Mutating a minibinder against an FCP1 homology domain

The binder covered a mostly helical surface of an FCP1 homology domain-containing protein from Cytophagales, where exposed tryptophans and leucines lay beside arginines and small polar residues. The binder itself had 64 residues, with two helices joined by a loop.

Target: MRIAFDLDNTLIRNNYPFPLEQPRWPLLARVLGGEGLRQGIVQAASFCRAQDWEVWVYTTSYRSTWHIRRLFWLHGIWLDGVVNQQRHNREVQARCTKHPPTFRIDLLVDDSEGVRLEGERHGFRVVVISPGYLDWVAAVRAAVRPGSVESFGVSQNP

Starting binder: QLDLENMSADELRALLESQRRENSLFHMIMRADGGGFSEEEFEEAAEEEEEEEEEILRLIEEKQ

Computed backbone of the complex, before any changes:
């Protein structure tokens, strides 16, 4: 099973100041620079891996793969895969914002209701996590647990 | 959020230089520290970087 996380407004602050995770390597994070990650991502990634899920990123930004891998590595997370806009453009033929099935991604975590609606049309599952959603890790944990009643293309479980 | 297709050739050159600088420093730190992952994992990520750089270089050439 593969779970993919969006970046902007999901894990990376854009317009909403959600709490940030403490880097695993704070001195290196200062030297290497870059962005913070949303508080809870370490717990979410750890739980997903305990459920035998691969942890991916799927973003519509042009951040390089190394930028993304470095950002997560500074928080103690080595991603199993990365899809940025360059990879999406190269590999996805469908006319949609994101297409998780191309990368065998089973669950997408995204802040966009528009992406959830695309999931209903193109047959992929989305959990919508708004920037202001305080208990977002609980929603992710519920979605990856065995025996989840979530049906394909439906996200009713905030 | 910047879109590569909408960037000028000069902006793309600046982006490529910035990425190379950041990536070079990170590569040195990971190799020196071990990073907690295998040489195979490092090589796979290096291939991803190479593909992305080649794509930026092609876009620069198209815009000249």
């Amino acid at each position: 099973m593969r779970i993919a996380f969006d970046l902007d407004n999901t894990l990376i602050r854009n317009n909403y100041p959600f709490p940030l995770e403490q880097p695993r390597w704070p001195l290196l994070a200062r030297v290497l620079g870059g962005e913070g990650l949303r508080q809870g991502i370490v717990q979410a990634a750890s739980f997903c891996r305990a459920q035998d899920w691969e942890v991916w990123v799927y973003t519509t930004s042009y951040r390089s793969t190394w930028h993304i891998r470095r950002l997560f590595w500074l928080h103690g997370i080595w991603l199993d895969g990365v899809v940025n806009q360059q990879r999406h453009n190269r590999e996805v033929q469908a006319r949609c914002t994101k297409h998780p099935p191309t990368f065998r991604i089973d669950l997408l975590v995204d802040d966009s209701e528009g992406v959830r609606l695309e999931g209903e049309r193109h047959g992929f599952r989305v959990v919508v996590i708004s920037p202001g959603y305080l208990d977002w890790v609980a929603a992710v944990r519920a979605a990856v647990r065995p025996g989840s009643v979530e049906s394909f293309g439906v996200s009713q479980n905030p | 959020q910047l879109d590569l297709e909408n960037m000028s050739a000069d902006e793309l050159r600046a982006l490529l230089e910035s990425q190379r600088r950041e990536n070079s420093l990170f590569h040195m730190i990971m190799r020196a520290d071990g990073g907690g992952f295998s040489e195979e994992e490092f090589e796979e990520a290096a291939e991803e970087e190479e593909e992305e750089e080649e794509e930026i270089l092609r876009l620069i050439e198209e815009k000249q």

Every structure and outcome here was computed, and no binding was measured. Each round mutated the template, meaning the best design so far, and was compared with it.

Round 1. L2F scored level with the template, which was kept. Near the binder's N-terminus, leucine only grazed the target's Y62, and the larger phenylalanine did no more.

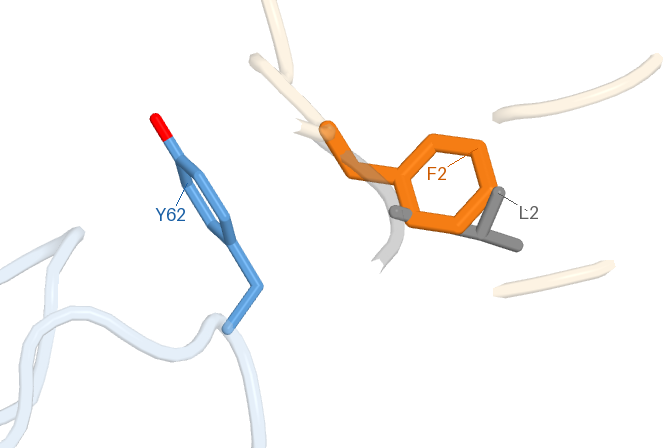
L2F near target Y62, with the old side chain gray, the new one orange and target residues blue. Here and below, any dashes link polar atoms that lie close in one sampled model; the text follows the consensus of the predictions, so the two can differ.

Round 2. Q1N also scored about even and was dropped. The terminal glutamine had hydrogen-bonded to the target's D8 and rested against its S61, whereas the shorter asparagine held no lasting contact. Those interactions apparently contributed little.

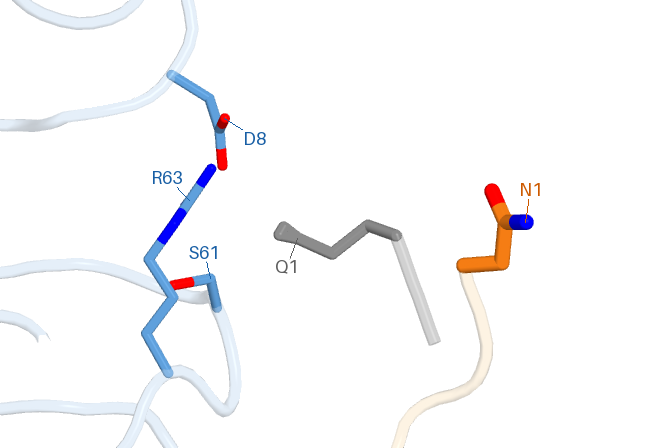
Q1N with target D8, S61 and R63.

Round 3. D3P scored above the template and replaced it. In the N-terminal loop, a hydrogen bond to the target's Y62 gave way to proline packing against that ring. Proline suits aromatic faces and restricts the backbone, either of which may have helped. Farther off, the binder's D33 gained contact with the target's W73.

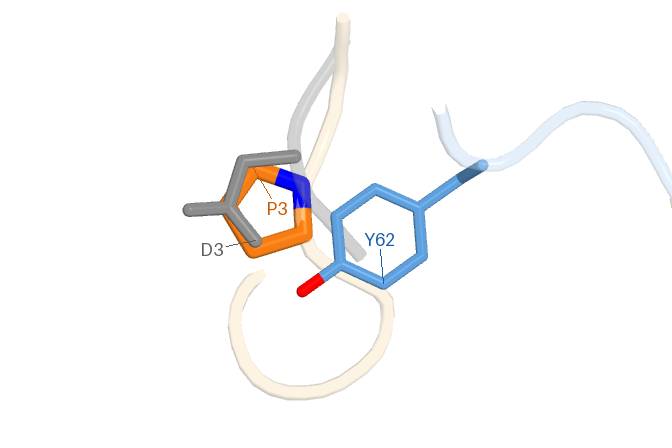
D3P beside target Y62.

Round 4. With E52D, the design scored below the template. In the second helix, the glutamate had packed against the target's S64, T65 and Q86 and hydrogen-bonded to its T65 and N84. Aspartate, one carbon shorter, may not have reached that network, but the variant could not be placed reliably, so its contacts were unknown.

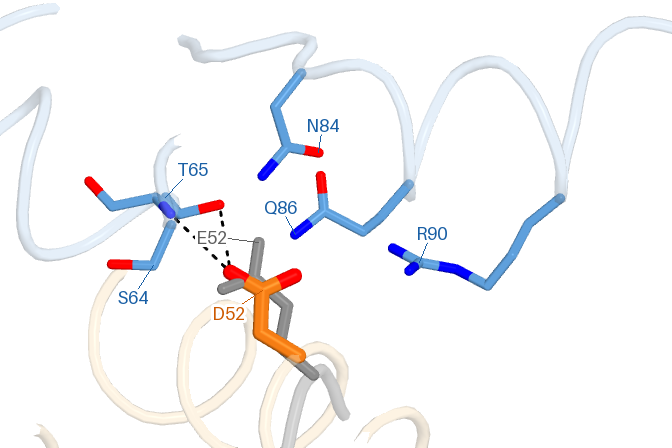
E52D with target S64, T65, N84, Q86 and R90.

Round 5. F37V scored far above the template and was carried forward. Both side chains, in the loop between the helices, lay against the target's W78. The backbone of the binder's G34 gained a hydrogen bond to the target's W73, while binder M30 and D33 lost packing. The smaller valine perhaps let the loop settle better, though the contacts did not clearly explain so large a gain.

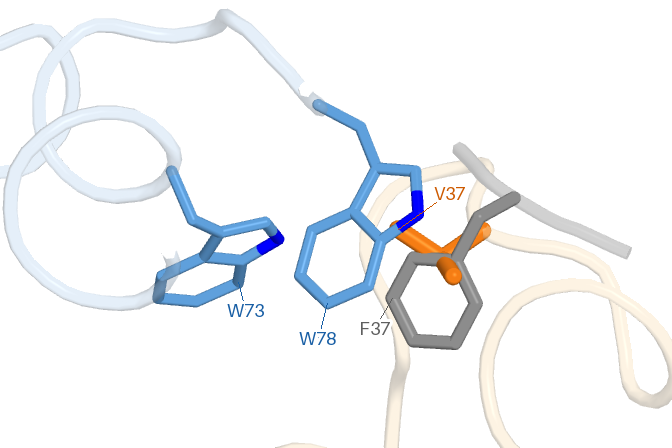
F37V with target W73 and W78.

Round 6. H27Q and E41Q together scored above the template, and both were retained. In the first helix, Q27 still packed against the target's W66 but lacked the histidine's hydrogen bond. In the second, Q41 stayed on the target's W78 and removed a negative charge from beside that ring. Binder F26 also gained contact with target R69. Neither mutation could be credited separately.

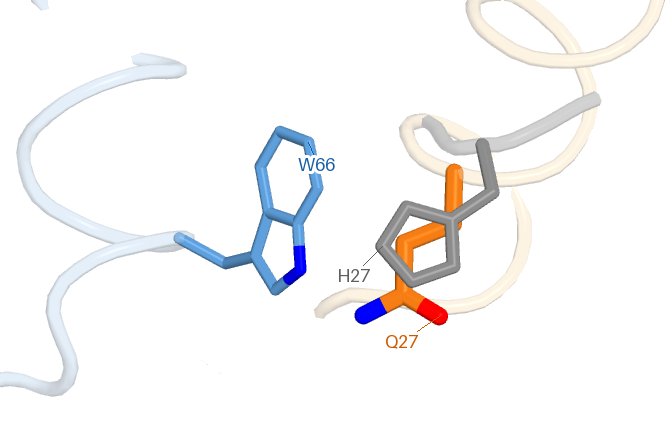
H27Q beside target W66.

Round 7. Q1D scored much the same as the template and was set aside. The terminal glutamine no longer had a persistent partner on the target, and aspartate found none either.

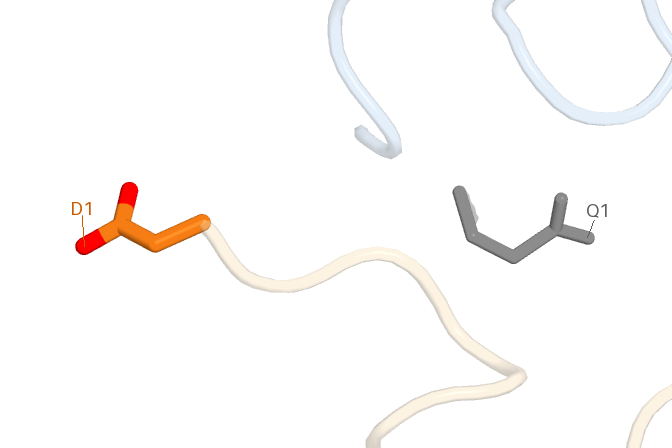
Q1D, with the old binder laid onto the new pose and no target residue close enough to draw.

Round 8. The pair E22K and Q41I scored far below the template. In the first helix, E22 had formed a salt bridge with the target's R70 and a hydrogen bond with its H67. Lysine lost these and put a positive charge beside the arginine, while I41 kept the packing on target W78. Repulsion was a plausible cause, although the isoleucine could have contributed.

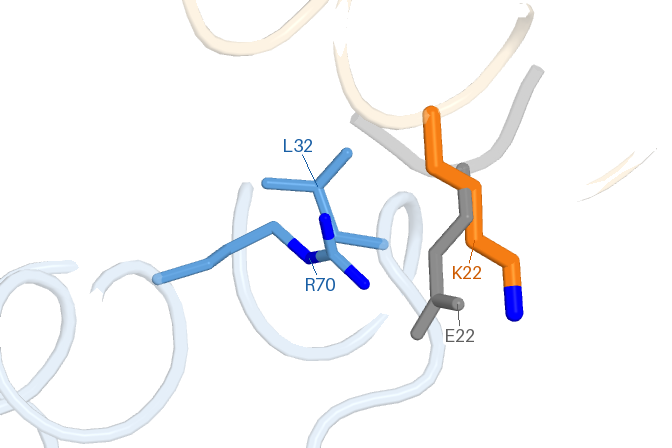
E22K with target L32 and R70, the old binder laid onto the new pose.

Round 9. N23T scored below the template. This first-helix asparagine had packed against the target's W66 and hydrogen-bonded to its R70, and threonine kept only the packing. The missing bond probably mattered, as might threonine's branching near the backbone, which helices accommodate poorly.

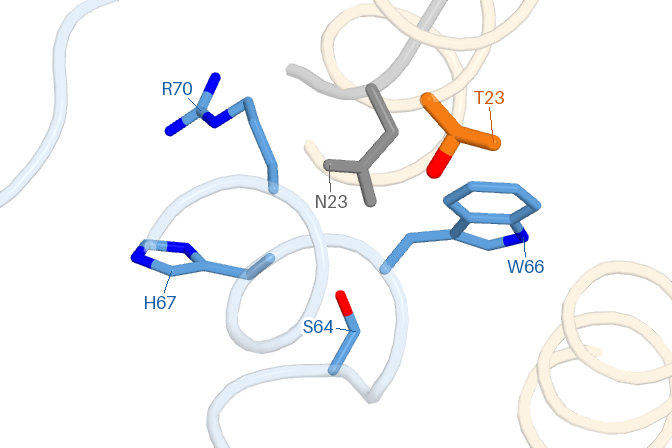
N23T among target S64, W66, H67 and R70.

Round 10. E52S scored on a par with the template, which stayed. Serine gave up the glutamate's side-chain contacts, retaining just a backbone hydrogen bond to the target's Q86. The binder's E49 picked up a hydrogen bond to target T65, perhaps in compensation. Since an even shorter residue was tolerated here, reach alone seemed insufficient to explain round 4.

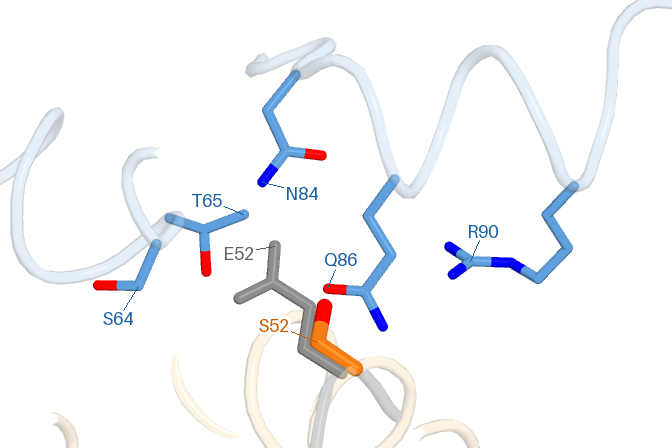
E52S with target S64, T65, N84, Q86 and R90.

Round 11. Combining F26Y with E55H gave a design that scored below the template. From the first helix, F26 had nestled among the target's L32, W66, R69, R70 and W73. Tyrosine kept only L32 and R70, perhaps because its hydroxyl fitted poorly. In the second helix, E55 had hydrogen-bonded to target Q86 and paired with the charge of R90, whereas histidine merely brushed Q86. Either loss could have been responsible.

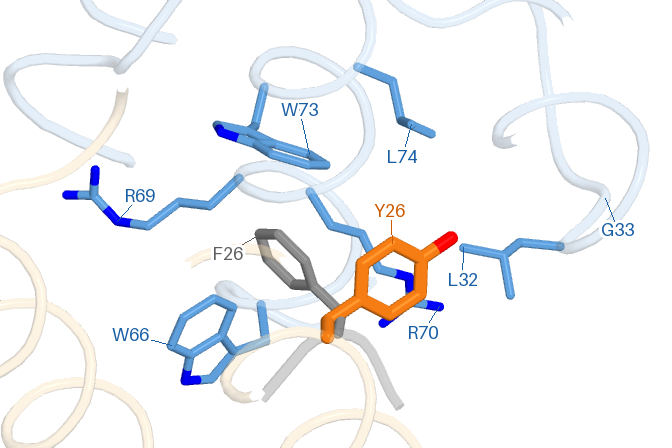
F26Y among target L32, W66, R69, R70 and W73.

Round 12. A45I scored far below the template. Alanine in the second helix sat against the target's W66, R69 and W78, and isoleucine touched the same residues, but binder F26 lost its contact with R69. The likely reading was that a space suited to a methyl group could not take a branched side chain without disturbing its neighbors.

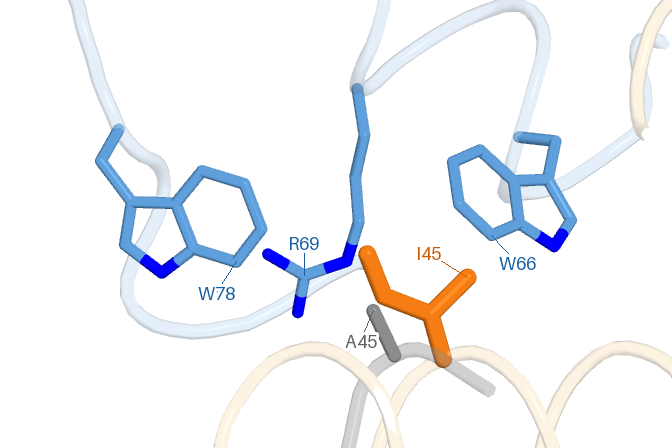
A45I against target W66, R69 and W78.

Round 13. E52K, too, scored far below the template. No dependable binding arrangement emerged to compare with the glutamate's contacts around the target's T65 and N84. With serine tolerated, losing the acid seemed less likely to be the problem than adding a long, positive side chain near the target's R87 and R90.

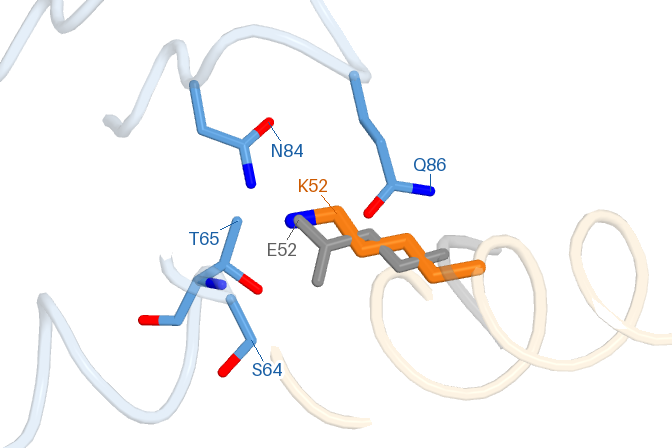
E52K with target S64, T65, N84 and Q86, the variant laid onto the earlier design's pose.

Round 14. L15R with E52D scored above the template and took its place. In the first helix, L15 had no regular contact, while arginine reached the backbone of the target's Y62 with a hydrogen bond. D52 left the target's S64 and T65, kept N84 and Q86, and formed a salt bridge with R90. Binder E49 gained a hydrogen bond to the target's T65 backbone. Aspartate had fared worse on the earlier template of round 4, so its effect may have depended on context. L15R was never tested alone.

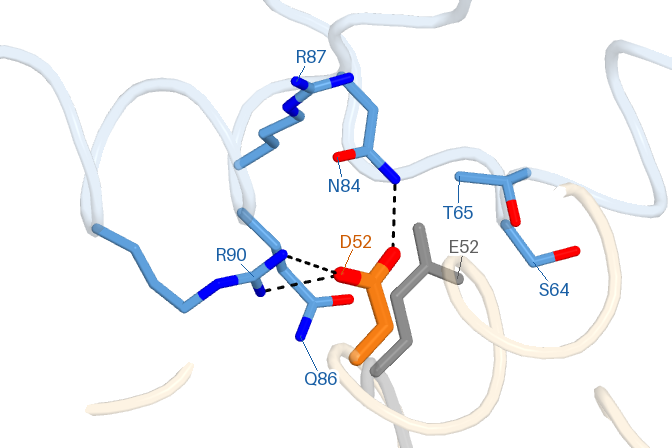
E52D with target S64, T65, N84, Q86, R87 and R90.

Round 15. F26L plus E49I scored far below the template. Leucine replaced the ring lodged among the target's L32, W66, R69, R70 and W73, and isoleucine replaced a second-helix glutamate that hydrogen-bonded to target T65 and W66. The predicted pose was too uncertain to read. Reduced packing, lost polar bonds or both might have been to blame.

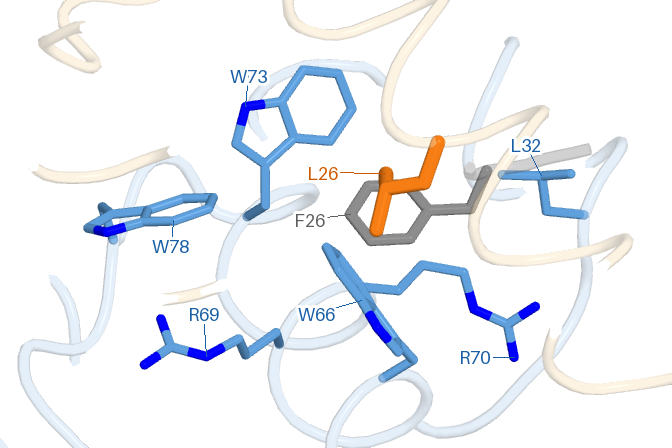
F26L with target L32, W66, R69, R70, W73 and W78.

Round 16. Made together, L4F and M30Q scored far below the template. In the N-terminal loop, phenylalanine touched the target's Y62 and Q86, as leucine had. In the first helix, methionine had spanned the target's W73 and W78, but the more polar glutamine met only W73. Binder E22 and N23 also lost hydrogen bonds, suggesting that the helix had shifted, though either mutation could have moved it.

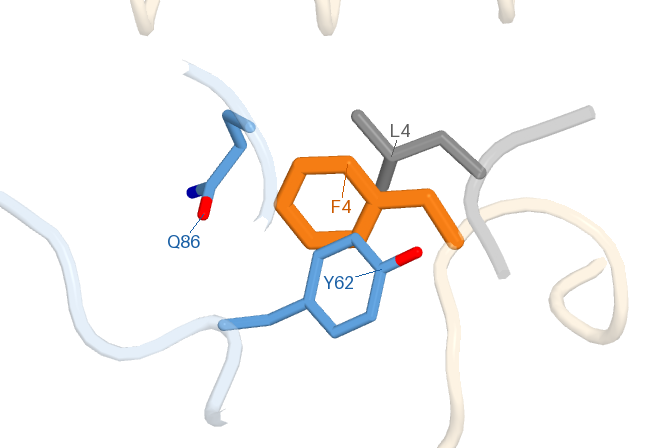
L4F beside target Y62 and Q86.

Round 17. F42L scored level with the template and was not adopted. This second-helix position exchanged packing on the target's W66 for packing on its W78. One hydrophobic contact apparently served as well as the other.

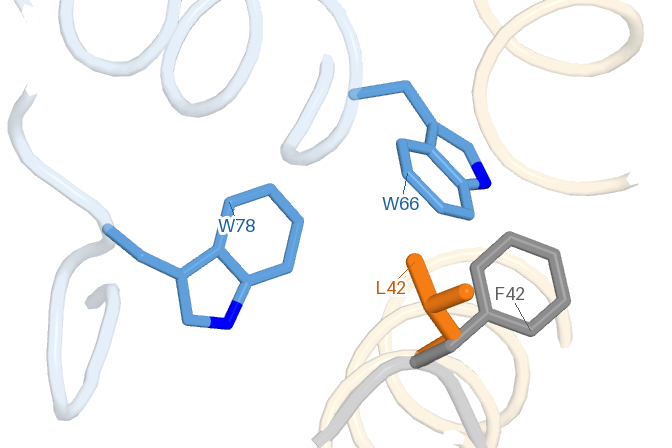
F42L with target W66 and W78.

Round 18. Q41N and E51S, both in the second helix, jointly scored below the template. Q41 had rested on the target's W78 and E51 on its R90, and the shorter replacements hardly reached those partners. Binder E22 and N23 again lost hydrogen bonds. Serine removed an acid near the target's negatively charged E91, but any benefit was evidently outweighed.

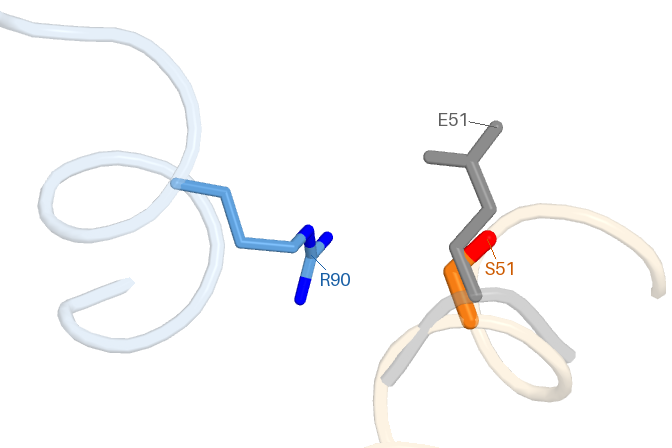
E51S beside target R90.

The best design came from round 14 and carried D3P, L15R, H27Q, F37V, E41Q and E52D. It scored far above the starting binder, with a confidently predicted interface.

Final binder: QLPLENMSADELRARLESQRRENSLFQMIMRADGGGVSEEQFEEAAEEEEEDEEEILRLIEEKQ

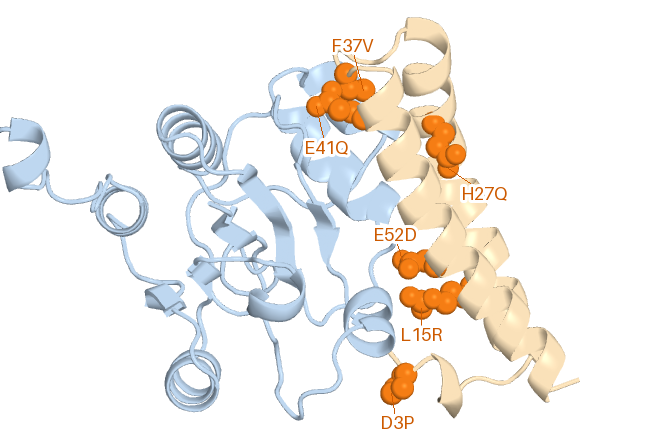
The final complex, with the target pale blue, the binder pale orange and side chains that differ from the start as orange spheres.

The predictions favored close, uncrowded packing on the target's W66, W73 and W78. In the binder, that meant a small alanine at 45, valine over phenylalanine at 37 and, on evidence from paired mutations only, phenylalanine at 26, methionine at 30 and glutamine at 27 and 41. Position 42 accepted leucine or phenylalanine.

Around that core, the predictions favored polar partners: binder E22 and N23 for target R70, E49 for T65 and W66, and D52 and E55 for Q86 and R90. Of these, only 23 and 52 were varied alone. Position 52 tolerated glutamate or serine, and aspartate was favored only in the design that also had R15. Proline at 3 was preferred, while the substitutions at 1 and 2 made little difference. The changes to avoid were bulk at 45, threonine at 23, lysine at 52 and probably at 22 and, more tentatively, shorter side chains at 41 and 51.